The target is heat shock protein HslJ from Aquimarina, and the sequence used here may represent a single domain of it. The site lies across several strands and their neighbouring loops, with a little helix at one edge. The binder is an antibody Fv, made of heavy chain (HC) and light chain (LC) variable domains.

Target sequence: MKYAGLFLISLLLFGNCNTMNAVNSNDTETVVQSKPKGTYLVTSLYGVDVSKHKLTLIFNPTKKTISGFAGCNSYSCEYNIEENSLTTGFPIGTKIYCEETSNIEKDFFKIFSEEKNQKLEGNILYLTNQNNQKILIAEKTS

Starting design: VH: EVQLQQSGAELVRPGALVKLSCKASGFDDEDVFIHWVKQRPEQGLEWIGWIYLFADKEIYDPRFRGKASITADTSSNTAYLQLSSLTSEDAAVYYCATSDADLIFVLEYWGQGTTLTVSA VL: DIQMTQSPSSLFASLGGKVTITCKASQDIQKLLAWFQHKPGKGPRLLIHYASNLNPGIPSRFSGSGSGRDYSFSISNLEPEDIATYYCLQAYNFQTFGGGTKLEIK

Co-folded model of the target and the binder:
């Protein structure tokens, strides 16, 4: 089933990437935009510490896919990043049932259907919703 | 040049335990899923389970729970298949196979197979 | 458990001809299906993934199609090297191989 949500592809304009509240310098814009690459371990999902479940986001910018382990199942999903907006297509993957992680996995896959922004600060990846709430936090695994 | 190198043939007695190995090389990182597949000549191919080496997490086909144990040494990208309480139905060729993390159902790379013989 | 019914169990065909093999799943597997070629003494070879995507390096005379529960695999312009056993694999809920199809030429 092909449902790539609505992809509004427009010209990329690099302007104000991330505005930092702690940056009170001389109104100097910071050029920011490391795009995520490689493996990130999810540590927080909707405010809950999920580190023990070993959820992963593996960014492949060449294939434009996010893949990994969702707690029981593997998954793969197309993605695109425009400015800070992370757009994801419909994830495909295995559908095995694991009672222990079924709720965590459901919440993890909900991320892919939400409007979200990504922010990469060093080795930490943040996904935020339209209200600037952090819905996912992940750490680069080296 | 992705390679899967499996351990050598095994001859074991009924009721015994055996541990087979599969070493993956040629990958850029530790995002490797290793699958184990059983092949008996008249029964075709049977998927046993997989392990995600990075997280040391495994999943089994329900028919192999209690028979198979999949483990890994993530530092060497090596997976192990342990088979217990061996019977003649366990005599088979065992393959390991891997996929890129983003295409777990692809099984693109296969080991050479390990022949397990069970004899009284 | 998802059952995969692969048909036929064996085929005889002529060089240069075309064969079609089918797999029917017991439930919708959302195209999470692959096709493999298996020859004695070697590990299986991935031909097609996601029902219709040709794996890199596989000749275009191999093709796959289908959705839902019903999937097909075809080989056109048969060559002697195509003598093998072919398997479908569903990867939607655990993984289940079809029973296999032994292709013989002549």
């Amino acid at each position: 089933m092909k449902y790539a949500g609505l992809f509004l592809i427009s010209l990329l304009l690099f302007g104000n990437c991330n505005t930092m509240n702690a940056v009170n310098s001389n109104d100097t814009e910071t050029v920011v935009q490391s795009k995520p690459k490689g493996t990130y371990l999810v540590t927080s999902l909707y405010g809950v510490d999920v580190s023990k479940h070993k959820l992963t986001l593996i960014f492949n910018p060449t294939k434009k896919t996010i893949s990994g382990f969702a707690g029981c199942n593997s998954y793969s999903c197309e993605y695109n990043i425009e400015e800070n907006s992370l757009t994801t297509g419909f994830p495909i993957g295995t559908k095995i049932y694991c009672e222990e992680t079924s709720n965590i996995e459901k919440d993890f896959f909900k991320i892919f259907s939400e409007e979200k922004n990504q922010k990469l600060e060093g080795n930490i990846l943040y996904l935020t919703n339209q209200n600037n709430q952090k819905i996912l936090i992940a750490e680069k695994t080296s | 040049e992705v390679q899967l190198q499996q351990s050598g043939a095994e001859l074991v007695r009924p009721g015994a335990l055996v541990k087979l190995s599969c070493k993956a090389s040629g990958f850029d990182d530790e995002d490797v899923f290793i699958h184990w597949v059983k092949q008996r000549p008249e029964q075709g191919l049977e998927w046993i389970g997989w392990i995600y080496l990075f997280a040391d997490k495994e999943i089994y086909d329900p028919r192999f729970r209690g028979k198979a144990s999949i483990t890994a040494d993530t530092s060497s990208n090596t997976a192990y298949l342990q088979l217990s309480s061996l019977t003649s139905e366990d005599a088979a060729v065992y393959y390991c196979a891997t996929s890129d993390a983003d295409l777990i159902f692809v099984l693109e790379y296969w080991g050479q197979g390990t022949t397990l013989t069970v004899s009284a | 458990d998802i059952q995969m019914t692969q048909s036929p169990s064996s085929l005889f065909a002529s060089l240069g001809g075309k064969v079609t093999i089918t797999c029917k799943a017991s439930q919708d597997i959302q195209k999470l299906l692959a096709w493999f070629q298996h020859k004695p003494g070697k590990g299986p070879r991935l031909l097609i993934h996601y029902a219709s995507n040709l794996n890199p390096g596989i000749p275009s005379r191999f093709s796959g199609s289908g959705s839902g529960r019903d999937y097909s695999f075809s080989i056109s312009n048969l060559e002697p090297e195509d003598i093998a056993t072919y398997y479908c694999l569903q990867a939607y809920n655990f993984q289940t191989f079809g029973g296999g199809t032994k292709l013989e030429i002549k």

Every structure and effect on binding here comes from a model that predicts and scores the interface, and none is measured. Binder residues carry the label HC or LC, and the rest belong to the target. Numbering is sequential along each chain, without an antibody numbering scheme.

## Trial 1: LC position 32

Mutating LC leucine 32 to arginine gives a design far inferior by the score to the start, which remains the running best. The leucine lightly brushes target Ile92, Gly93 and Thr94, whereas with arginine the complex cannot be placed reliably. A long, charged side chain probably fits poorly against this loop.

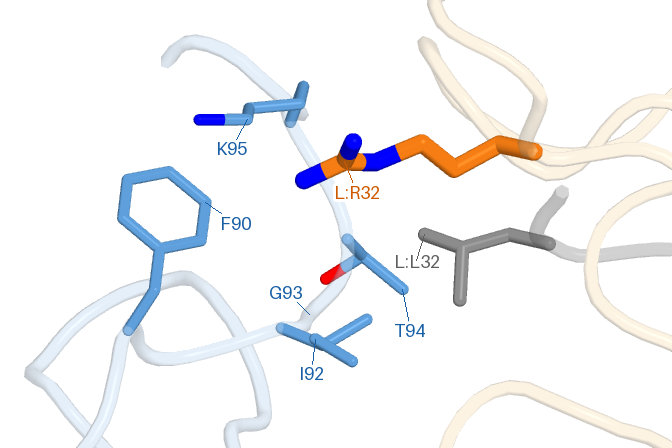
LC leucine 32 to arginine, with the old side chain in gray, the new one in orange, and target residues including Ile92, Gly93 and Thr94 in blue. Dashes in these pictures mark polar contacts in a single prediction; some don't hold up in repeat predictions, and the text doesn't count them.

## Trial 2: LC position 92

LC tyrosine 92 to phenylalanine is about level by the score and is not kept. Both residues rest against target Lys95 and share a backbone-to-backbone hydrogen bond with it, so the hydroxyl appears dispensable.

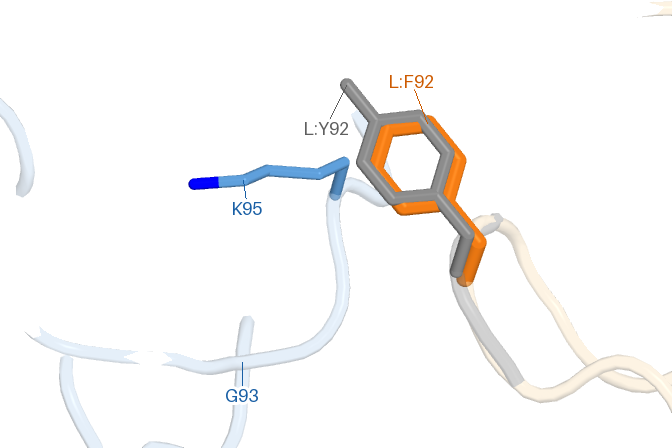
LC tyrosine 92 to phenylalanine, beside target Gly93 and Lys95.

## Trial 3: HC positions 54, 56 and 102

This trial combines HC phenylalanine 54 to leucine, HC aspartate 56 to glutamate and HC aspartate 102 to glutamate. The result is superior by the score and becomes the running best.

HC Glu102 keeps the salt bridge to target Lys63, trades hydrogen bonds with Thr65 and Ser76 for one with Asn60, and lies against Ser67. HC Leu54 loses the ring's packing on Thr56 and Thr141, and HC position 56 has no lasting contact either way. Glutamate's longer reach may help, but no mutation can be credited alone.

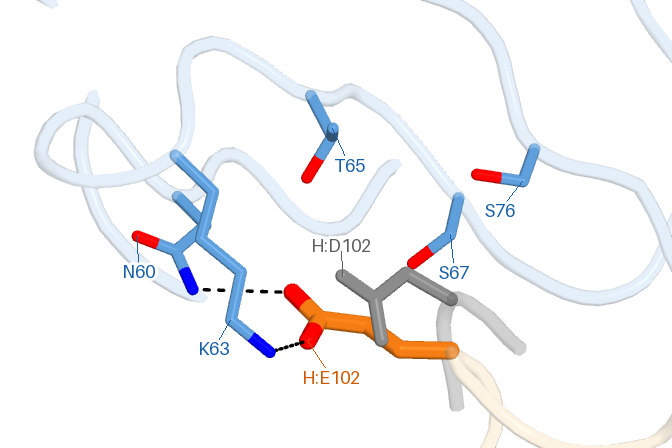
HC aspartate 102 to glutamate, among target Asn60, Lys63, Thr65, Ser67 and Ser76.

## Trial 4: HC positions 31 and 59, LC position 32

HC aspartate 31 to leucine, HC isoleucine 59 to leucine and LC leucine 32 to tyrosine are together far inferior by the score, and are dropped. In the running best, HC Asp31 meets target Ile58 and HC Ile59 meets Ile96. The variant has no dependable pose, so its contacts cannot locate the cause.

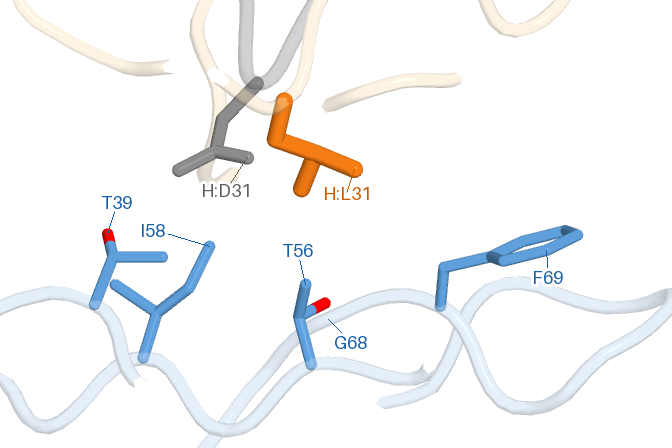
HC aspartate 31 to leucine, near target Thr39, Thr56 and Ile58.

## Trial 5: LC position 32

Alone, LC leucine 32 to tyrosine is also far inferior by the score and is discarded. Light contact with target Gly93 and Thr94 gives way to an uncertain pose, so this mutation could account for the previous result. As with arginine, a large side chain with a polar tip seems hard to accommodate.

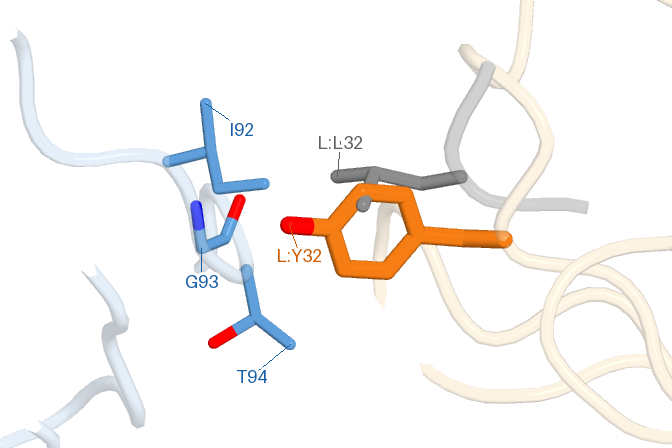
LC leucine 32 to tyrosine, beside target Ile92, Gly93 and Thr94.

## Trial 6: HC position 104, LC positions 92 and 93

With HC isoleucine 104 to proline, LC tyrosine 92 to threonine and LC asparagine 93 to proline, the design is far inferior by the score, and the running best stands. Beforehand, HC Ile104 sits against target Ser74, LC Tyr92 holds Lys95, and LC Asn93 grazes Lys95 and Ile96. Afterwards no trustworthy pose emerges. Proline restricts the backbone and may distort either binder loop, though the effects cannot be separated.

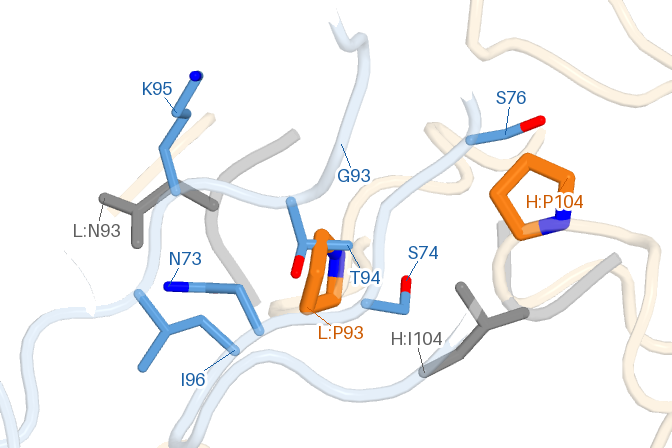
HC isoleucine 104 to proline and LC asparagine 93 to proline, overlaid on the earlier pose near target Ser74, Lys95 and Ile96.

## Trial 7: HC position 50

HC tryptophan 50 to lysine is inferior by the score and is set aside. Tryptophan skims target Cys72, Thr94 and Ile96, while lysine only grazes Ser74. Although HC Phe105 gains contact with Tyr75, the broad ring perhaps fills space that a flexible, charged chain cannot.

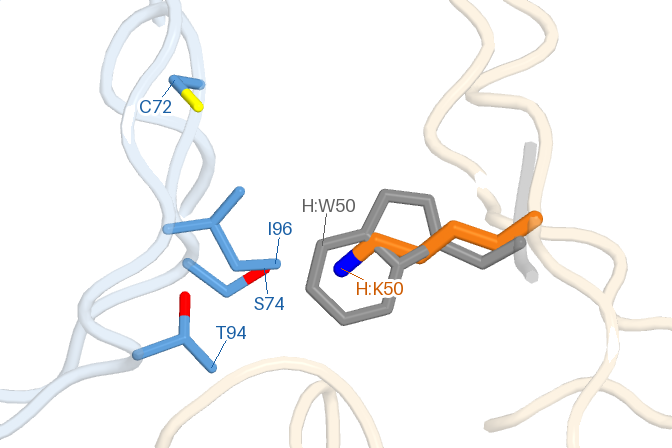
HC tryptophan 50 to lysine, with target Cys72, Ser74, Thr94 and Ile96.

## Trial 8: HC position 104, LC positions 92 and 94

The mutations are HC isoleucine 104 to threonine, LC tyrosine 92 to phenylalanine and LC phenylalanine 94 to glutamine. By the score the set is inferior, so none is kept.

HC Thr104 replaces packing on target Ser74 with a hydrogen bond, LC Gln94 largely loses contact with Ile96, and LC Phe92 still holds Lys95. Since that last substitution is neutral in trial 2, lost nonpolar packing at the other positions is the likelier cost.

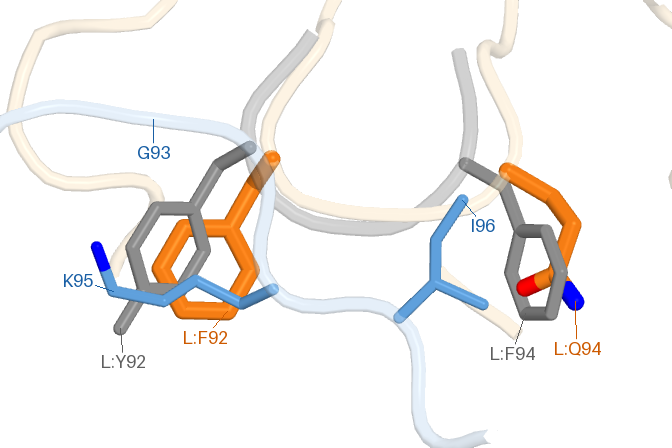
LC tyrosine 92 to phenylalanine and LC phenylalanine 94 to glutamine, beside target Gly93, Lys95 and Ile96.

## Trial 9: HC position 52

Changing HC tyrosine 52 to leucine proves far inferior by the score, and tyrosine stays. It hydrogen-bonds to target Thr56 and leans on Phe69, both of which leucine scarcely reaches. The binder shifts, gaining some contacts but losing others, including that of HC Phe33 with Phe69. The tyrosine plausibly helps set the binder's orientation.

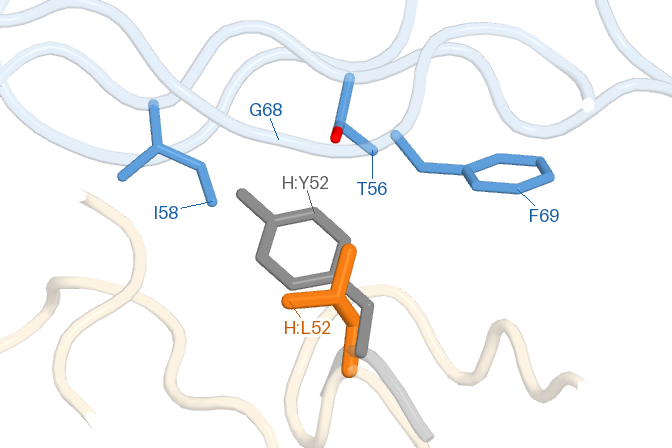
HC tyrosine 52 to leucine near target Thr56, Ile58 and Phe69, with the old binder overlaid on the new pose.

## Trial 10: HC position 31

HC aspartate 31 to tyrosine is superior by the score and joins the running best. Aspartate rests on target Ile58, whereas tyrosine spreads over Thr39, Leu41, Thr56 and Thr141 and hydrogen-bonds to Thr141. A ring with a hydroxyl seems well suited to this partly polar, partly nonpolar patch. Elsewhere, HC Trp50 gains contact with Phe69 and HC Tyr52 hydrogen-bonds to the Lys54 backbone, while HC Glu102 loses its salt bridge.

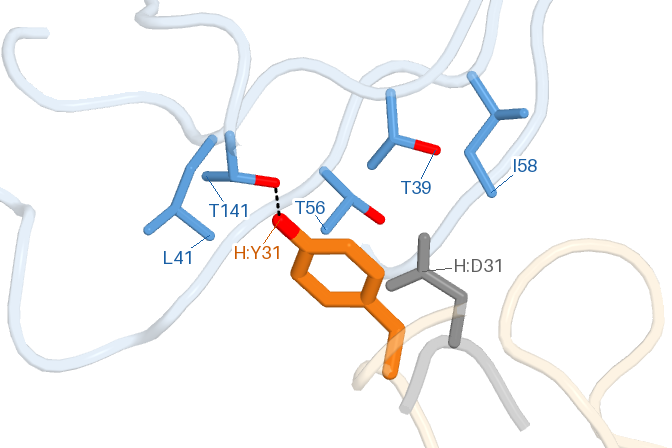
HC aspartate 31 to tyrosine, among target Thr39, Leu41, Thr56, Ile58 and Thr141.

## Trial 11: HC position 54

After HC leucine 54 to arginine, the design is far inferior by the score, so leucine remains. It lies along target Lys54, which arginine hardly touches, possibly because the positive charges repel. HC Tyr31 also loses its hydrogen bond to Thr141.

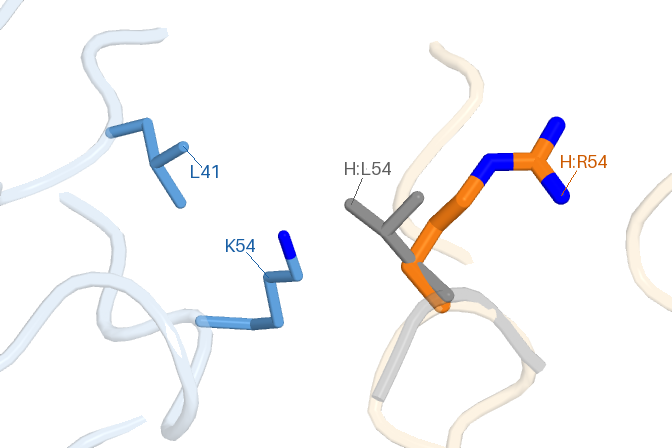
HC leucine 54 to arginine, beside target Leu41 and Lys54.

## Trial 12: HC position 33

HC phenylalanine 33 to tyrosine comes out far inferior by the score and is dropped. Packing against target Phe69 fades to a light touch, the pose moves, and HC Trp50 loses Phe69 too. HC Tyr31 and HC Tyr52 each give up a hydrogen bond. There may be no room here for the added hydroxyl.

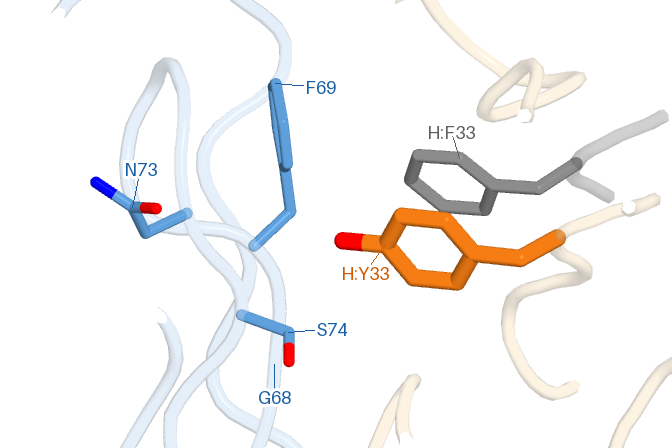
HC phenylalanine 33 to tyrosine, near target Gly68, Phe69 and Ser74.

## Trial 13: HC positions 31 and 52, LC position 30

HC tyrosine 31 to leucine accompanies HC tyrosine 52 to phenylalanine and LC glutamine 30 to glutamate. The combination is inferior by the score, leaving the running best unchanged.

In a shifted pose, HC Leu31 leaves the threonine-rich patch for target Ile58 and Gly68. HC Phe52 keeps Phe69 but lacks the hydrogen bond to Lys54, and LC Glu30 just reaches Lys95. Losing either tyrosine could explain the result.

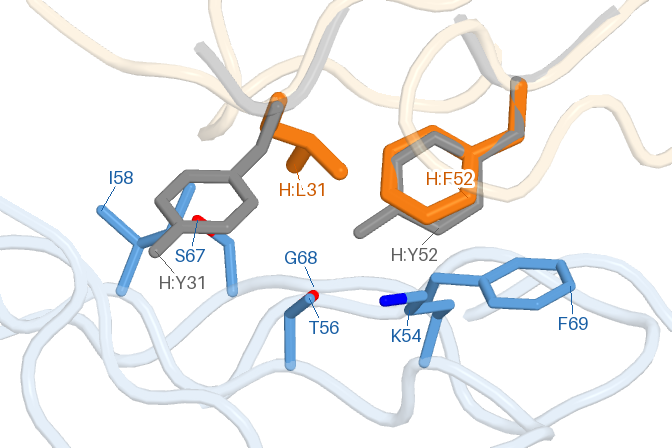
HC tyrosine 31 to leucine and HC tyrosine 52 to phenylalanine near target Lys54, Ile58 and Phe69, with the old binder overlaid on the new pose.

## Trial 14: HC positions 30 and 31, LC position 32

Combining HC glutamate 30 to threonine, HC tyrosine 31 to asparagine and LC leucine 32 to phenylalanine gives a design far inferior by the score, which is discarded.

HC position 30 has no steady contact before or after. HC Asn31 hydrogen-bonds to target Thr39 and meets Ile58 but lacks tyrosine's broad coverage, and HC Tyr52 and HC Leu54 release Lys54. LC Phe32 adds Gly93 to leucine's contact with Thr94. The lost HC contacts are a plausible cause, though the LC mutation may contribute.

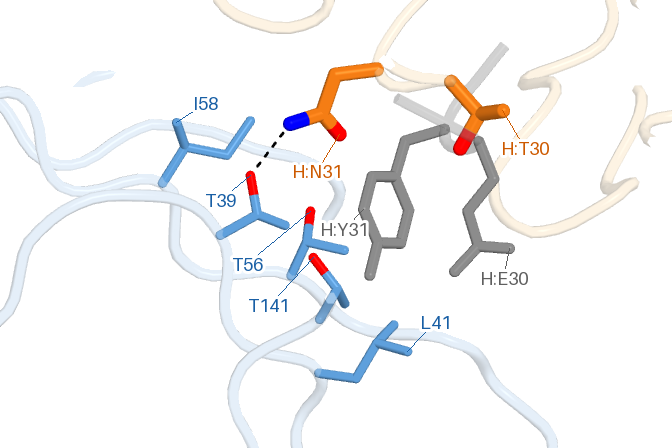
HC tyrosine 31 to asparagine and HC glutamate 30 to threonine, near target Thr39, Ile58 and Thr141.

## Trial 15: HC position 102

HC glutamate 102 to valine is far inferior by the score and is not retained. Glutamate sits loosely by target Ile58, Asn60, Lys63, Thr65 and Ser67. Valine presses against Asn60 and Lys63, but the binder moves and HC Tyr31 loses Thr39 and Thr141. This mostly polar patch appears to prefer an acidic partner.

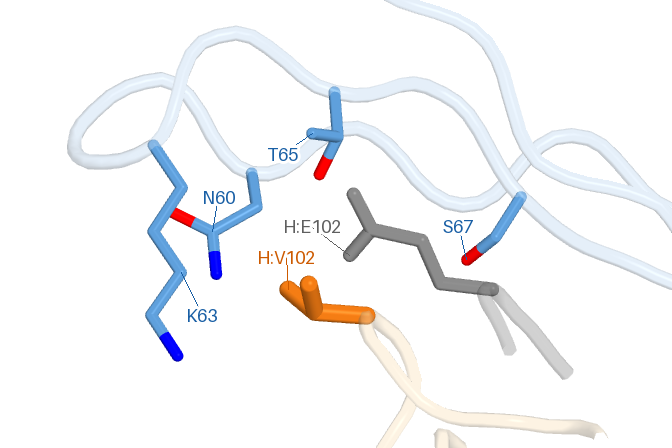
HC glutamate 102 to valine near target Asn60, Lys63, Thr65 and Ser67, with the old binder overlaid on the new pose.

## Trial 16: HC position 104

Mutating HC isoleucine 104 to leucine yields a design superior by the score, the new running best. Isoleucine contacts target Phe69 and Ser74, while leucine, in an adjusted pose, spans Ser74, Tyr75, Ser76 and Ile92. Branching farther from the backbone may improve the fit enough to outweigh the lost hydrogen bond between HC Tyr31 and Thr141.

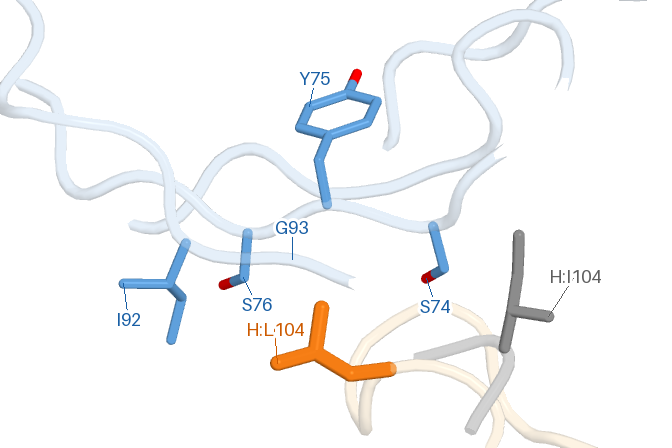
HC isoleucine 104 to leucine near target Ser74, Tyr75, Ser76 and Ile92, with the old binder overlaid on the new pose.

## The resulting design

The best design overall comes from trial 16. It differs from the start by HC Tyr31, HC Leu54, HC Glu56, HC Glu102 and HC Leu104, is far superior to it by the score, and has a confidently predicted interface.

Final design: VH: EVQLQQSGAELVRPGALVKLSCKASGFDDEYVFIHWVKQRPEQGLEWIGWIYLLAEKEIYDPRFRGKASITADTSSNTAYLQLSSLTSEDAAVYYCATSDAELLFVLEYWGQGTTLTVSA VL: DIQMTQSPSSLFASLGGKVTITCKASQDIQKLLAWFQHKPGKGPRLLIHYASNLNPGIPSRFSGSGSGRDYSFSISNLEPEDIATYYCLQAYNFQTFGGGTKLEIK

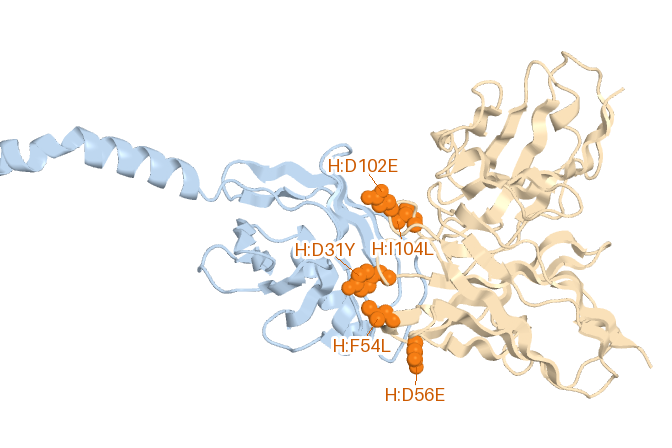
The whole final complex, with the target in pale blue, the binder in pale orange, and side chains that differ from the start as orange spheres.

## What this target wants

The predictions favor aromatic side chains around target Phe69, supplied by HC Phe33, HC Trp50 and HC Tyr52, plus a tyrosine at HC position 31 near Thr56. Target Lys54 takes a backbone hydrogen bond from HC Tyr52 and nonpolar packing from HC Leu54. An acidic side chain is favored at HC position 102, near Asn60 and Lys63, and leucine at HC position 104, between Ser74 and Ile92. Along the target loop, the favored residues are leucine at LC position 32, tyrosine or phenylalanine at LC position 92 against Lys95, and probably phenylalanine at LC position 94 against Ile96.

The predictions disfavor arginine or tyrosine at LC position 32, positive charge at HC positions 50 and 54, an added hydroxyl at HC position 33, leucine at HC position 52 and valine at HC position 102.